Nanobody mutations against a Rhodoferax response regulator receiver domain-containing protein

Target sequence: MKANSFKSDLIDILVVDDVPDAAESLAMLLEIDGYSVRMAFSAQDALDAIETSTPLCVLLDIAMPGMDGLDLARHLRAKFGDDVILVAVTGSSTLDPRVNAAFALVDHHFVKPVLASDIQKLFPPQRT

Starting nanobody (VHH): QVQLVESGGGLVQAGGSLRLSCAASGSTFSNLAMGWYRQAPGKERELVAAINPSGGITYYADSVKGRFTISRDNAKNTVYLQMNSLKPEDTAVYYCAAFDRSTRLHYWGQGTQVTVSS

Modelled complex:
């Protein structure tokens, strides 16, 4: 049966990026493909969102000012271990020291732009 | 519950233009992120274009950049896909999709056929 609607609660994703338009762009792409997405524009906003409800996956921009993205990744690993999938998103090459530091902390890394197909590879099919 | 109805598909010669419309009903249109997917026979569905609720942010697949334009008219509860310089590889069923940020529900329409002849 082809439905005009379906519930989007299988995959809850938090997008963290201090540039609101960047967060909105990634959120829009994921939402259109059926993911449930929240946005946070700082490390503190992300921590507040996670205390409200723990997402399955956090996509975070390591290049946020003041190492906020890398600090957030360290905090999440310390608090949640492997219970939250951490994905680093960067616009830069492997020569960025922050990208190298993130490899020890995150489960996956993507160079922008991130497509919904990239994220779909990380999860089991939403419906079987 | 949001319902999406596509229109504007059809047969067109290569180099021609079509404008697809997707009328949304049953919810507050200004909460909807909207987009267009297409699926050709034997191929996976691909996202062609998307537009956020305010209309200030858009996305286009590389294969359509510069040829297709997504827009929305919140007064008419409608999203459009203007397709110019059409190529035979644009032949597909085009589906409208929407995500309602207030209810967190995803919707998509039944599709409209676009056929581009050489």
């Amino acid at each position: 049966m082809k439905a005009n609607s379906f519930k989007s609660d299988l995959i809850d994703i938090l997008v963290v990026d201090d540039v609101p338009d960047a967060a909105e762009s990634l959120a829009m792409l994921l939402e259109i493909d059926g993911y449930s997405v929240r946005m946070a524009f700082s490390a503190q906003d992300a921590l507040d969102a996670i205390e409200t409800s723990t997402p399955l996956c956090v996509l975070l921009d390591i290049a946020m000012p003041g190492m906020d993205g890398l600090d957030l990744a360290r905090h999440l690993r310390a608090k949640f271990g492997d219970d939250v999938i951490l994905v680093a998103v960067t616009g830069s090459s492997t020569l960025d020291p922050r990208v190298n530091a993130a490899f020890a902390l995150v489960d996956h890394h993507f160079v922008k732009p991130v497509l919904a197909s990239d994220i779909q590879k990380l999860f089991p099919p939403q419906r079987t | 519950q949001v319902q999406l109805v596509e229109s504007g598909g059809g047969l067109v010669q290569a180099g021609g233009s079509l404008r697809l419309s997707c009328a949304a009903s049953g919810s507050t249109f200004s909460n909807l992120a909207m987009g267009w997917y297409r699926q050709a026979p034997g191929k996976e569905r691909e996202l062609v274009a998307a537009i956020n609720p305010s209309g200030g942010i858009t996305y286009y697949a590389d294969s359509v950049k510069g040829r297709f334009t997504i827009s929305r008219d919140n007064a008419k509860n409608t999203v459009y896909l203007q397709m110019n310089s059409l190529k035979p590889e644009d032949t597909a069923v085009y589906y409208c999709a929407a995500f309602d940020r207030s209810t967190r529900l995803h919707y998509w329409g039944q599709g409209t056929q676009v056929t581009v002849s050489s």

The site centred on a helical stretch of the target, where hydrophobic M28, L29 and I32 lay among acidic D21, E24, E31 and D33. The nanobody covered it with CDR2, CDR3 and framework residue Y37, and CDR3 also reached the target's N-terminal segment. All structures and outcomes here were computed, with no measured affinity behind them. Numbering is sequential along each chain and follows no antibody scheme. Each step mutated the parent sequence, meaning the best design up to that point, and was compared with it.

Step 1. M34V/Y59M changed binder M34 in CDR1, which grazed target I32, and Y59 in CDR2, which rested against target L29. The variant was a poorer predicted binder and was dropped. V34 still only grazed I32, while M59 lay against target M28 and L29. The aromatic ring may have suited this spot better, but the contacts did not explain the decline.

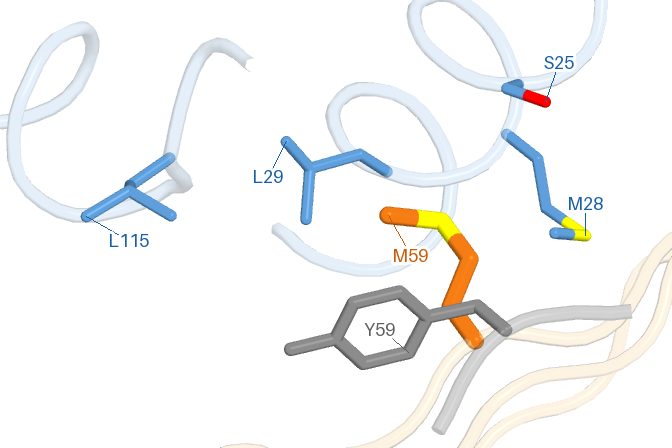
Y59M beside target S25, M28, L29 and L115, with the old side chain gray, the new one orange and target residues blue. The close-ups each come from a single predicted structure, whose polar contacts are dashed; the discussion ignores those that don't recur across predictions.

Step 2. I57E/Y107W replaced CDR2's I57, which lay across target D21, E24 and S25, and CDR3's Y107, which touched target S5. The result was a far poorer predicted binder, and the parent sequence stayed. The variant could not be placed reliably on the target. A glutamate facing D21 and E24 would probably be repelled, although the larger W107 may also have contributed.

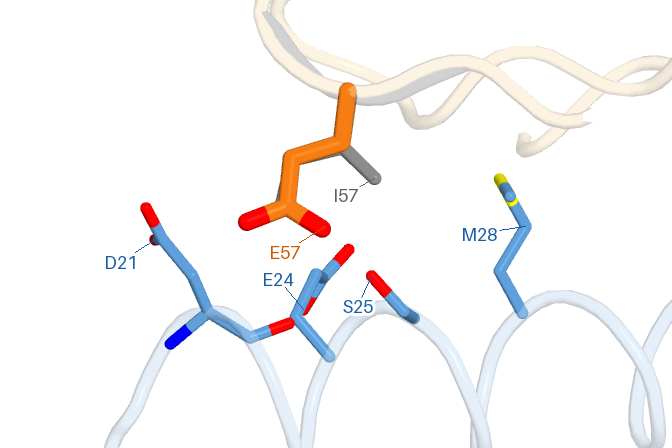
I57E laid onto the parent's pose, near target D21, E24, S25 and M28.

Step 3. R104Y/Y107Q altered CDR3. Binder R104 had a salt bridge to target D12 and hydrogen bonds to S8 and S36, but sat near the like-charged target R38; Y107 touched target S5. This pair gave a better predicted binder and was carried forward. Y104 leaned on target S36, Q107 brushed target T128, and the pose shifted. Binder H106 lost its backbone hydrogen bond to target F6, and Y37 loosened its hold on target I32 and D33 while reaching P125. Framework L47 met target I32 and A116. Trading N-terminal contacts for C-terminal ones may have been the benefit, though neither mutation could be credited alone.

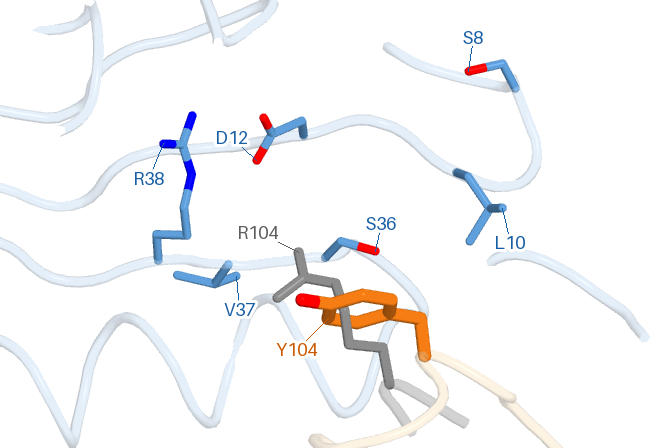
R104Y with target S8, D12, S36 and R38 among the surrounding residues.

Step 4. L105Q changed a CDR3 leucine that by then had no consistent contact with the target. The variant was a better predicted binder and became the parent sequence. Q105 made no consistent contact either, but binder Y37 regained its fit against target I32 and its hydrogen bond to the D33 backbone, and Y59 reached target L115. The effect was presumably indirect, perhaps because a polar side chain let the loop settle differently.

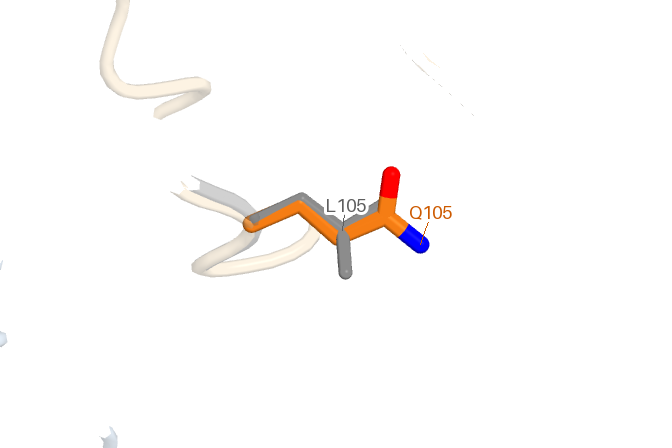
L105Q, with no target residue close enough to be drawn.

Step 5. A33V/Q107Y enlarged CDR1's A33, which just reached target E31 and I32, and restored tyrosine in place of Q107, which had no lasting target contact. Together they made a poorer predicted binder, which was set aside. V33 nestled against target M28 and I32, while Y107 found no partner. The pose shifted: binder H106 gained contact with I32, but Y37, L47 and N52 lost target P125, A116 and M28, respectively. Those losses may have outweighed the gains.

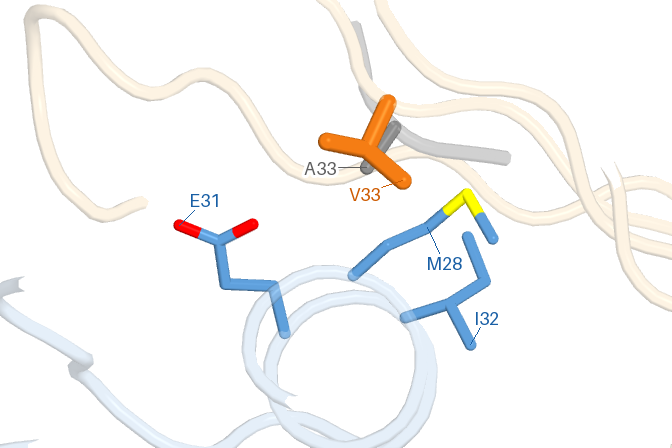
A33V next to target M28, E31 and I32.

Step 6. G35W/Y59S changed CDR1's G35, in faint contact with target I32, and binder Y59, which touched target L29, L115 and A116 and hydrogen-bonded to the A116 backbone. A far poorer predicted binder resulted, and neither mutation was kept. No dependable binding geometry emerged. Tryptophan may not have fitted the space at glycine, and serine would be too short to span the tyrosine's contacts; either could account for the result.

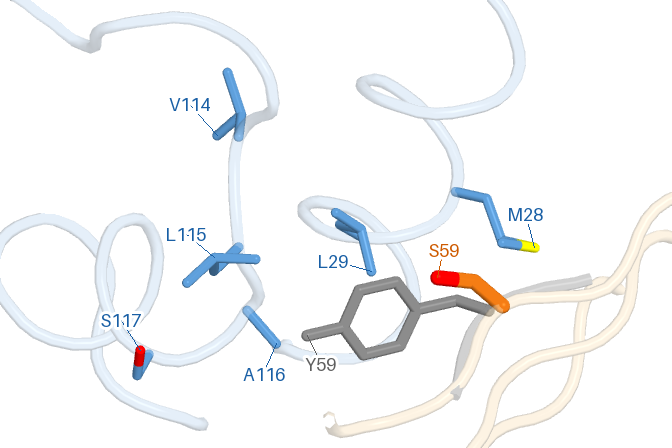
Y59S laid onto the parent's pose, near target M28, L29, L115 and A116.

Step 7. A33V/Y104K combined valine at binder A33, which skimmed target E31 and I32, with lysine at Y104, which by then only grazed target S36. This was a better predicted binder, and both mutations entered the parent sequence. V33 fitted against target M28, E31 and I32, while K104 lightly touched target S36 and V37. Binder N52 lost target M28, and Y59 lost L115. Valine plausibly filled a gap over the hydrophobic helix face. However, it had also been present in step 5, so its partner mutation evidently mattered and its own share remained uncertain.

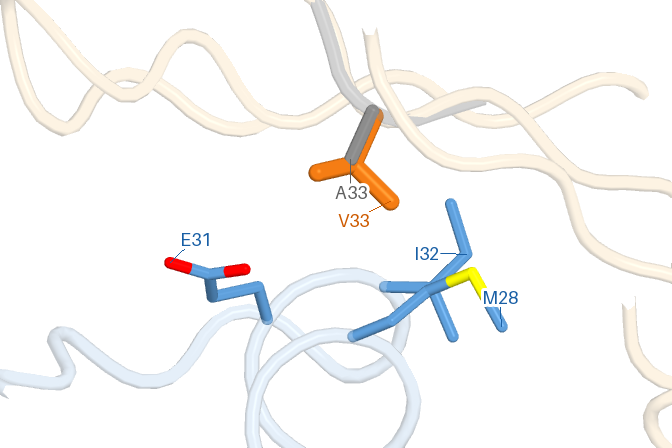
A33V facing target M28, E31 and I32.

Step 8. A97Y/R101N replaced CDR3's A97, which sat against target I32, and R101, which formed salt bridges with target E24 and E31. The variant proved a far poorer predicted binder and was discarded. Its position on the target was unresolved. Tyrosine probably crowded I32, and short, neutral asparagine could not have replaced the salt bridges, but these effects were not separated.

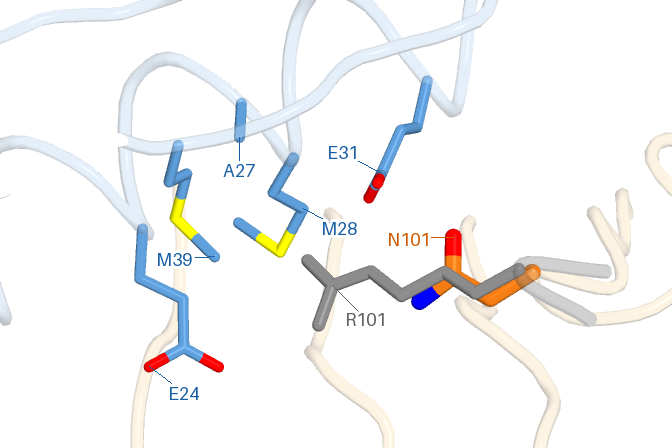
R101N with target E24, A27, M28, E31 and M39.

Step 9. A50F/H106Y changed CDR2's A50, which touched target M28, and CDR3's H106, which hydrogen-bonded to the target's I32 backbone and lay along D33, G34 and Q126. This produced a far poorer predicted binder, leaving the parent sequence unchanged. No convincing complex was obtained. Both mutations added bulk where the proteins were already in contact, so crowding was a likely cause.

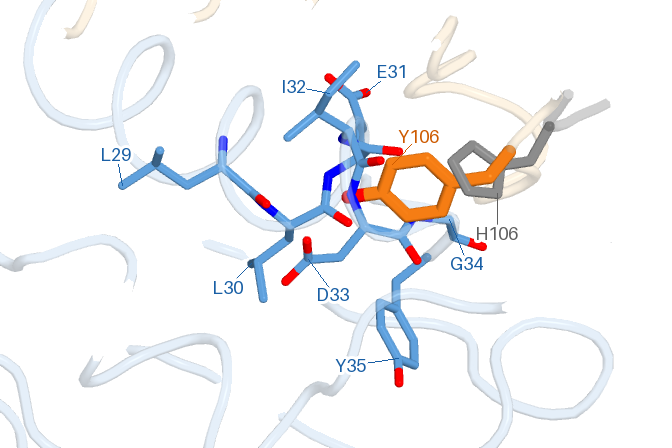
H106Y laid onto the parent's pose, beside the target stretch from L29 to Y35.

Step 10. R101N/H106T replaced the binder arginine paired with target E24 and E31 and the histidine bonded to the target's I32 backbone. The outcome was a far poorer predicted binder, which was not kept. In a shifted pose, N101 hydrogen-bonded to target R127 and T106 merely brushed it. Binder F99 and D100 also met R127, while Y37 lost its hold on target I32. The original side chains, alone or together, had probably kept the nanobody aligned on the helix.

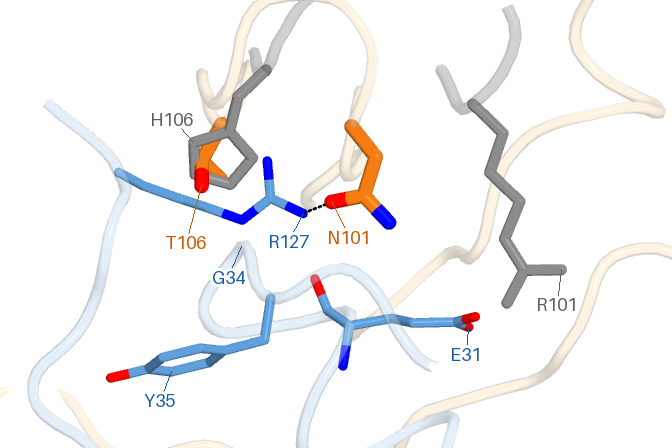
R101N/H106T with the old binder laid onto the new pose, near target E31, G34, Y35 and R127.

Step 11. T58N/F99R changed CDR2's T58, marginally in touch with target M28, and CDR3's F99, which covered target E31, G34, Y35 and S36. The parent sequence stayed, as this was a far poorer predicted binder. N58 remained marginal. R99 kept E31 and G34 and hydrogen-bonded to the Y35 backbone but no longer covered S36. Binder Y37 and W108 lost target P125, and W108 lost its bond to the target's Q126 backbone. A flexible, charged side chain seemed a poor substitute for the flat ring.

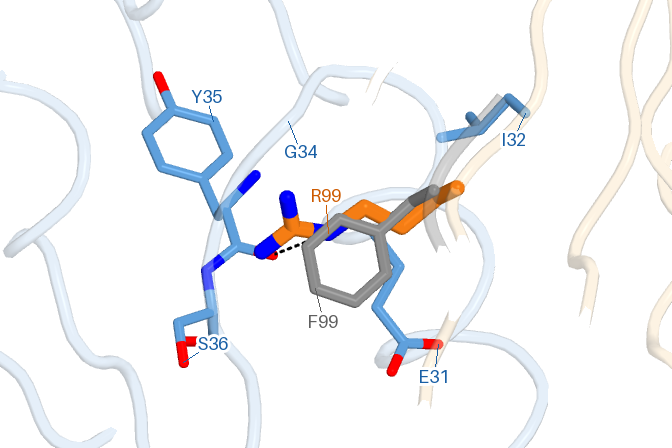
F99R beside target E31, I32, G34, Y35 and S36.

Step 12. I57N/R101K altered binder I57, which spanned target D21, E24, S25 and M28, and R101, which bridged target E24 and E31. The pair yielded a poorer predicted binder and was dropped. N57 hydrogen-bonded to S25 and kept M28, while K101 paired only with E31. Binder N52 also lost its hydrogen bond to E24, and F99 lost target S36. Letting go of E24 was the likely cost: lysine kept the charge but lacked arginine's broad guanidinium group, which can engage neighbouring carboxylates together.

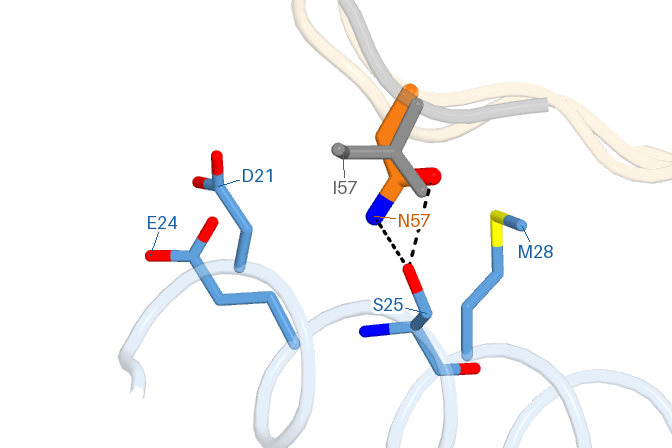
I57N facing target D21, E24, S25 and M28.

Step 13. H106T/Q107Y replaced binder H106, which engaged target I32, D33, G34 and Q126, and Q107, which brushed target T128. It came out a poorer predicted binder, and the parent sequence was retained. T106 only grazed G34, and Y107 had no stable contact. Binder V33, Y37 and L47 lost target E31, P125 and A116, respectively. Threonine was probably too short to stand in for histidine, although the P125 and A116 losses had also accompanied Q107Y in step 5.

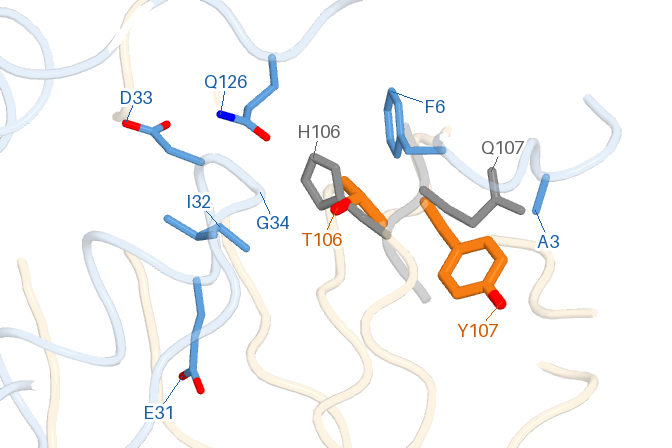
H106T/Q107Y with target A3, F6, E31 to G34 and Q126.

Step 14. G35F put an aromatic ring on binder G35, which lay just within reach of target I32. This mutation alone made a far poorer predicted binder and was rejected. The complex could not be modelled with confidence. In keeping with the tryptophan variant in step 6, the position apparently had no room for a large ring, which could have clashed with I32 or with the nanobody's own residues.

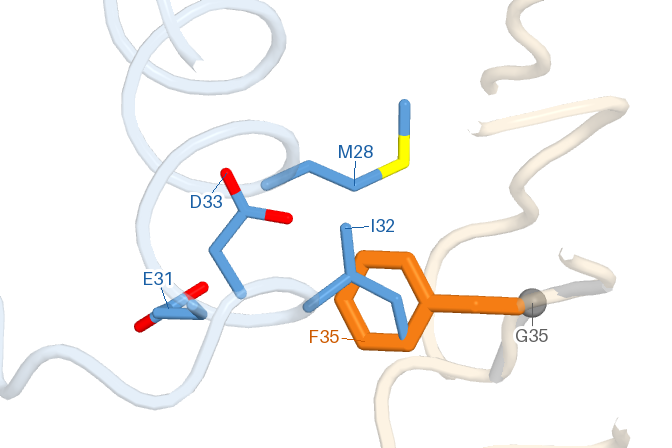
G35F laid onto the parent's pose, near target M28, E31, I32 and D33.

Step 15. V33A/F99R changed binder V33, seated against target M28, E31 and I32, and F99, which covered target E31 and G34 to S36. The variant was a far poorer predicted binder and was not adopted. A33 only skimmed E31 and I32, while R99 touched E31 and hydrogen-bonded to the target backbone at G34 and Y35. Binder I57 lost target M28, and H106 lost D33. As in step 11, new hydrogen bonds apparently did not make up for lost nonpolar contact, though F99R was never tested alone.

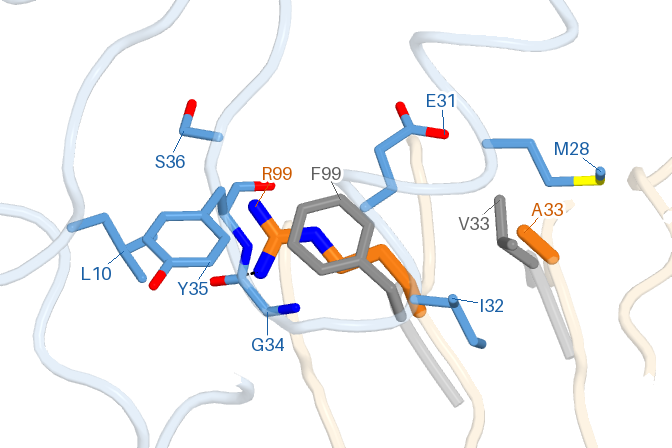
V33A/F99R with target M28, E31, I32, G34, Y35 and S36.

The best design came from step 7 and carried A33V/R104K/L105Q/Y107Q. It was a far better predicted binder than the starting nanobody, with a confidently modelled interface.

Final sequence: QVQLVESGGGLVQAGGSLRLSCAASGSTFSNLVMGWYRQAPGKERELVAAINPSGGITYYADSVKGRFTISRDNAKNTVYLQMNSLKPEDTAVYYCAAFDRSTKQHQWGQGTQVTVSS

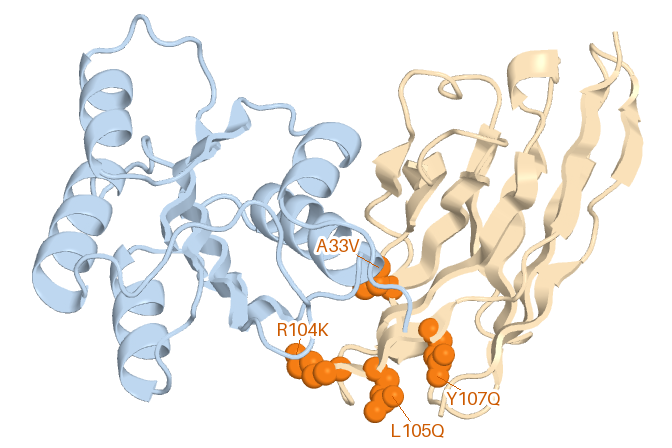
The final complex, with the target pale blue, the binder pale orange and side chains that differ from the start as orange spheres.

The predictions favored a close, largely nonpolar fit around target M28 and I32, supplied by binder V33, A50 and A97 together with framework Y37 and L47. They favored keeping glycine at 35, isoleucine at 57, tyrosine at 59 against target L29 and A116, and phenylalanine at 99 over target G34 to S36. Among polar contacts, the preferred binder had arginine at 101 bridging target E24 and E31, N52 bonding to E24, and histidine at 106 joining Y37 on the I32 backbone. Binder Y37 and W108 also held the target's C-terminal segment. Lysine at 104 and glutamines at 105 and 107 suited the edge of the interface despite little direct contact.

The clearest thing to avoid was a large ring at binder position 35. On the evidence of paired mutations only, the predictions also disfavored bulky aromatics at 50, 97 and 107, an acidic or polar residue at 57, arginine at 99, and the tested replacements for Y59, R101 and H106.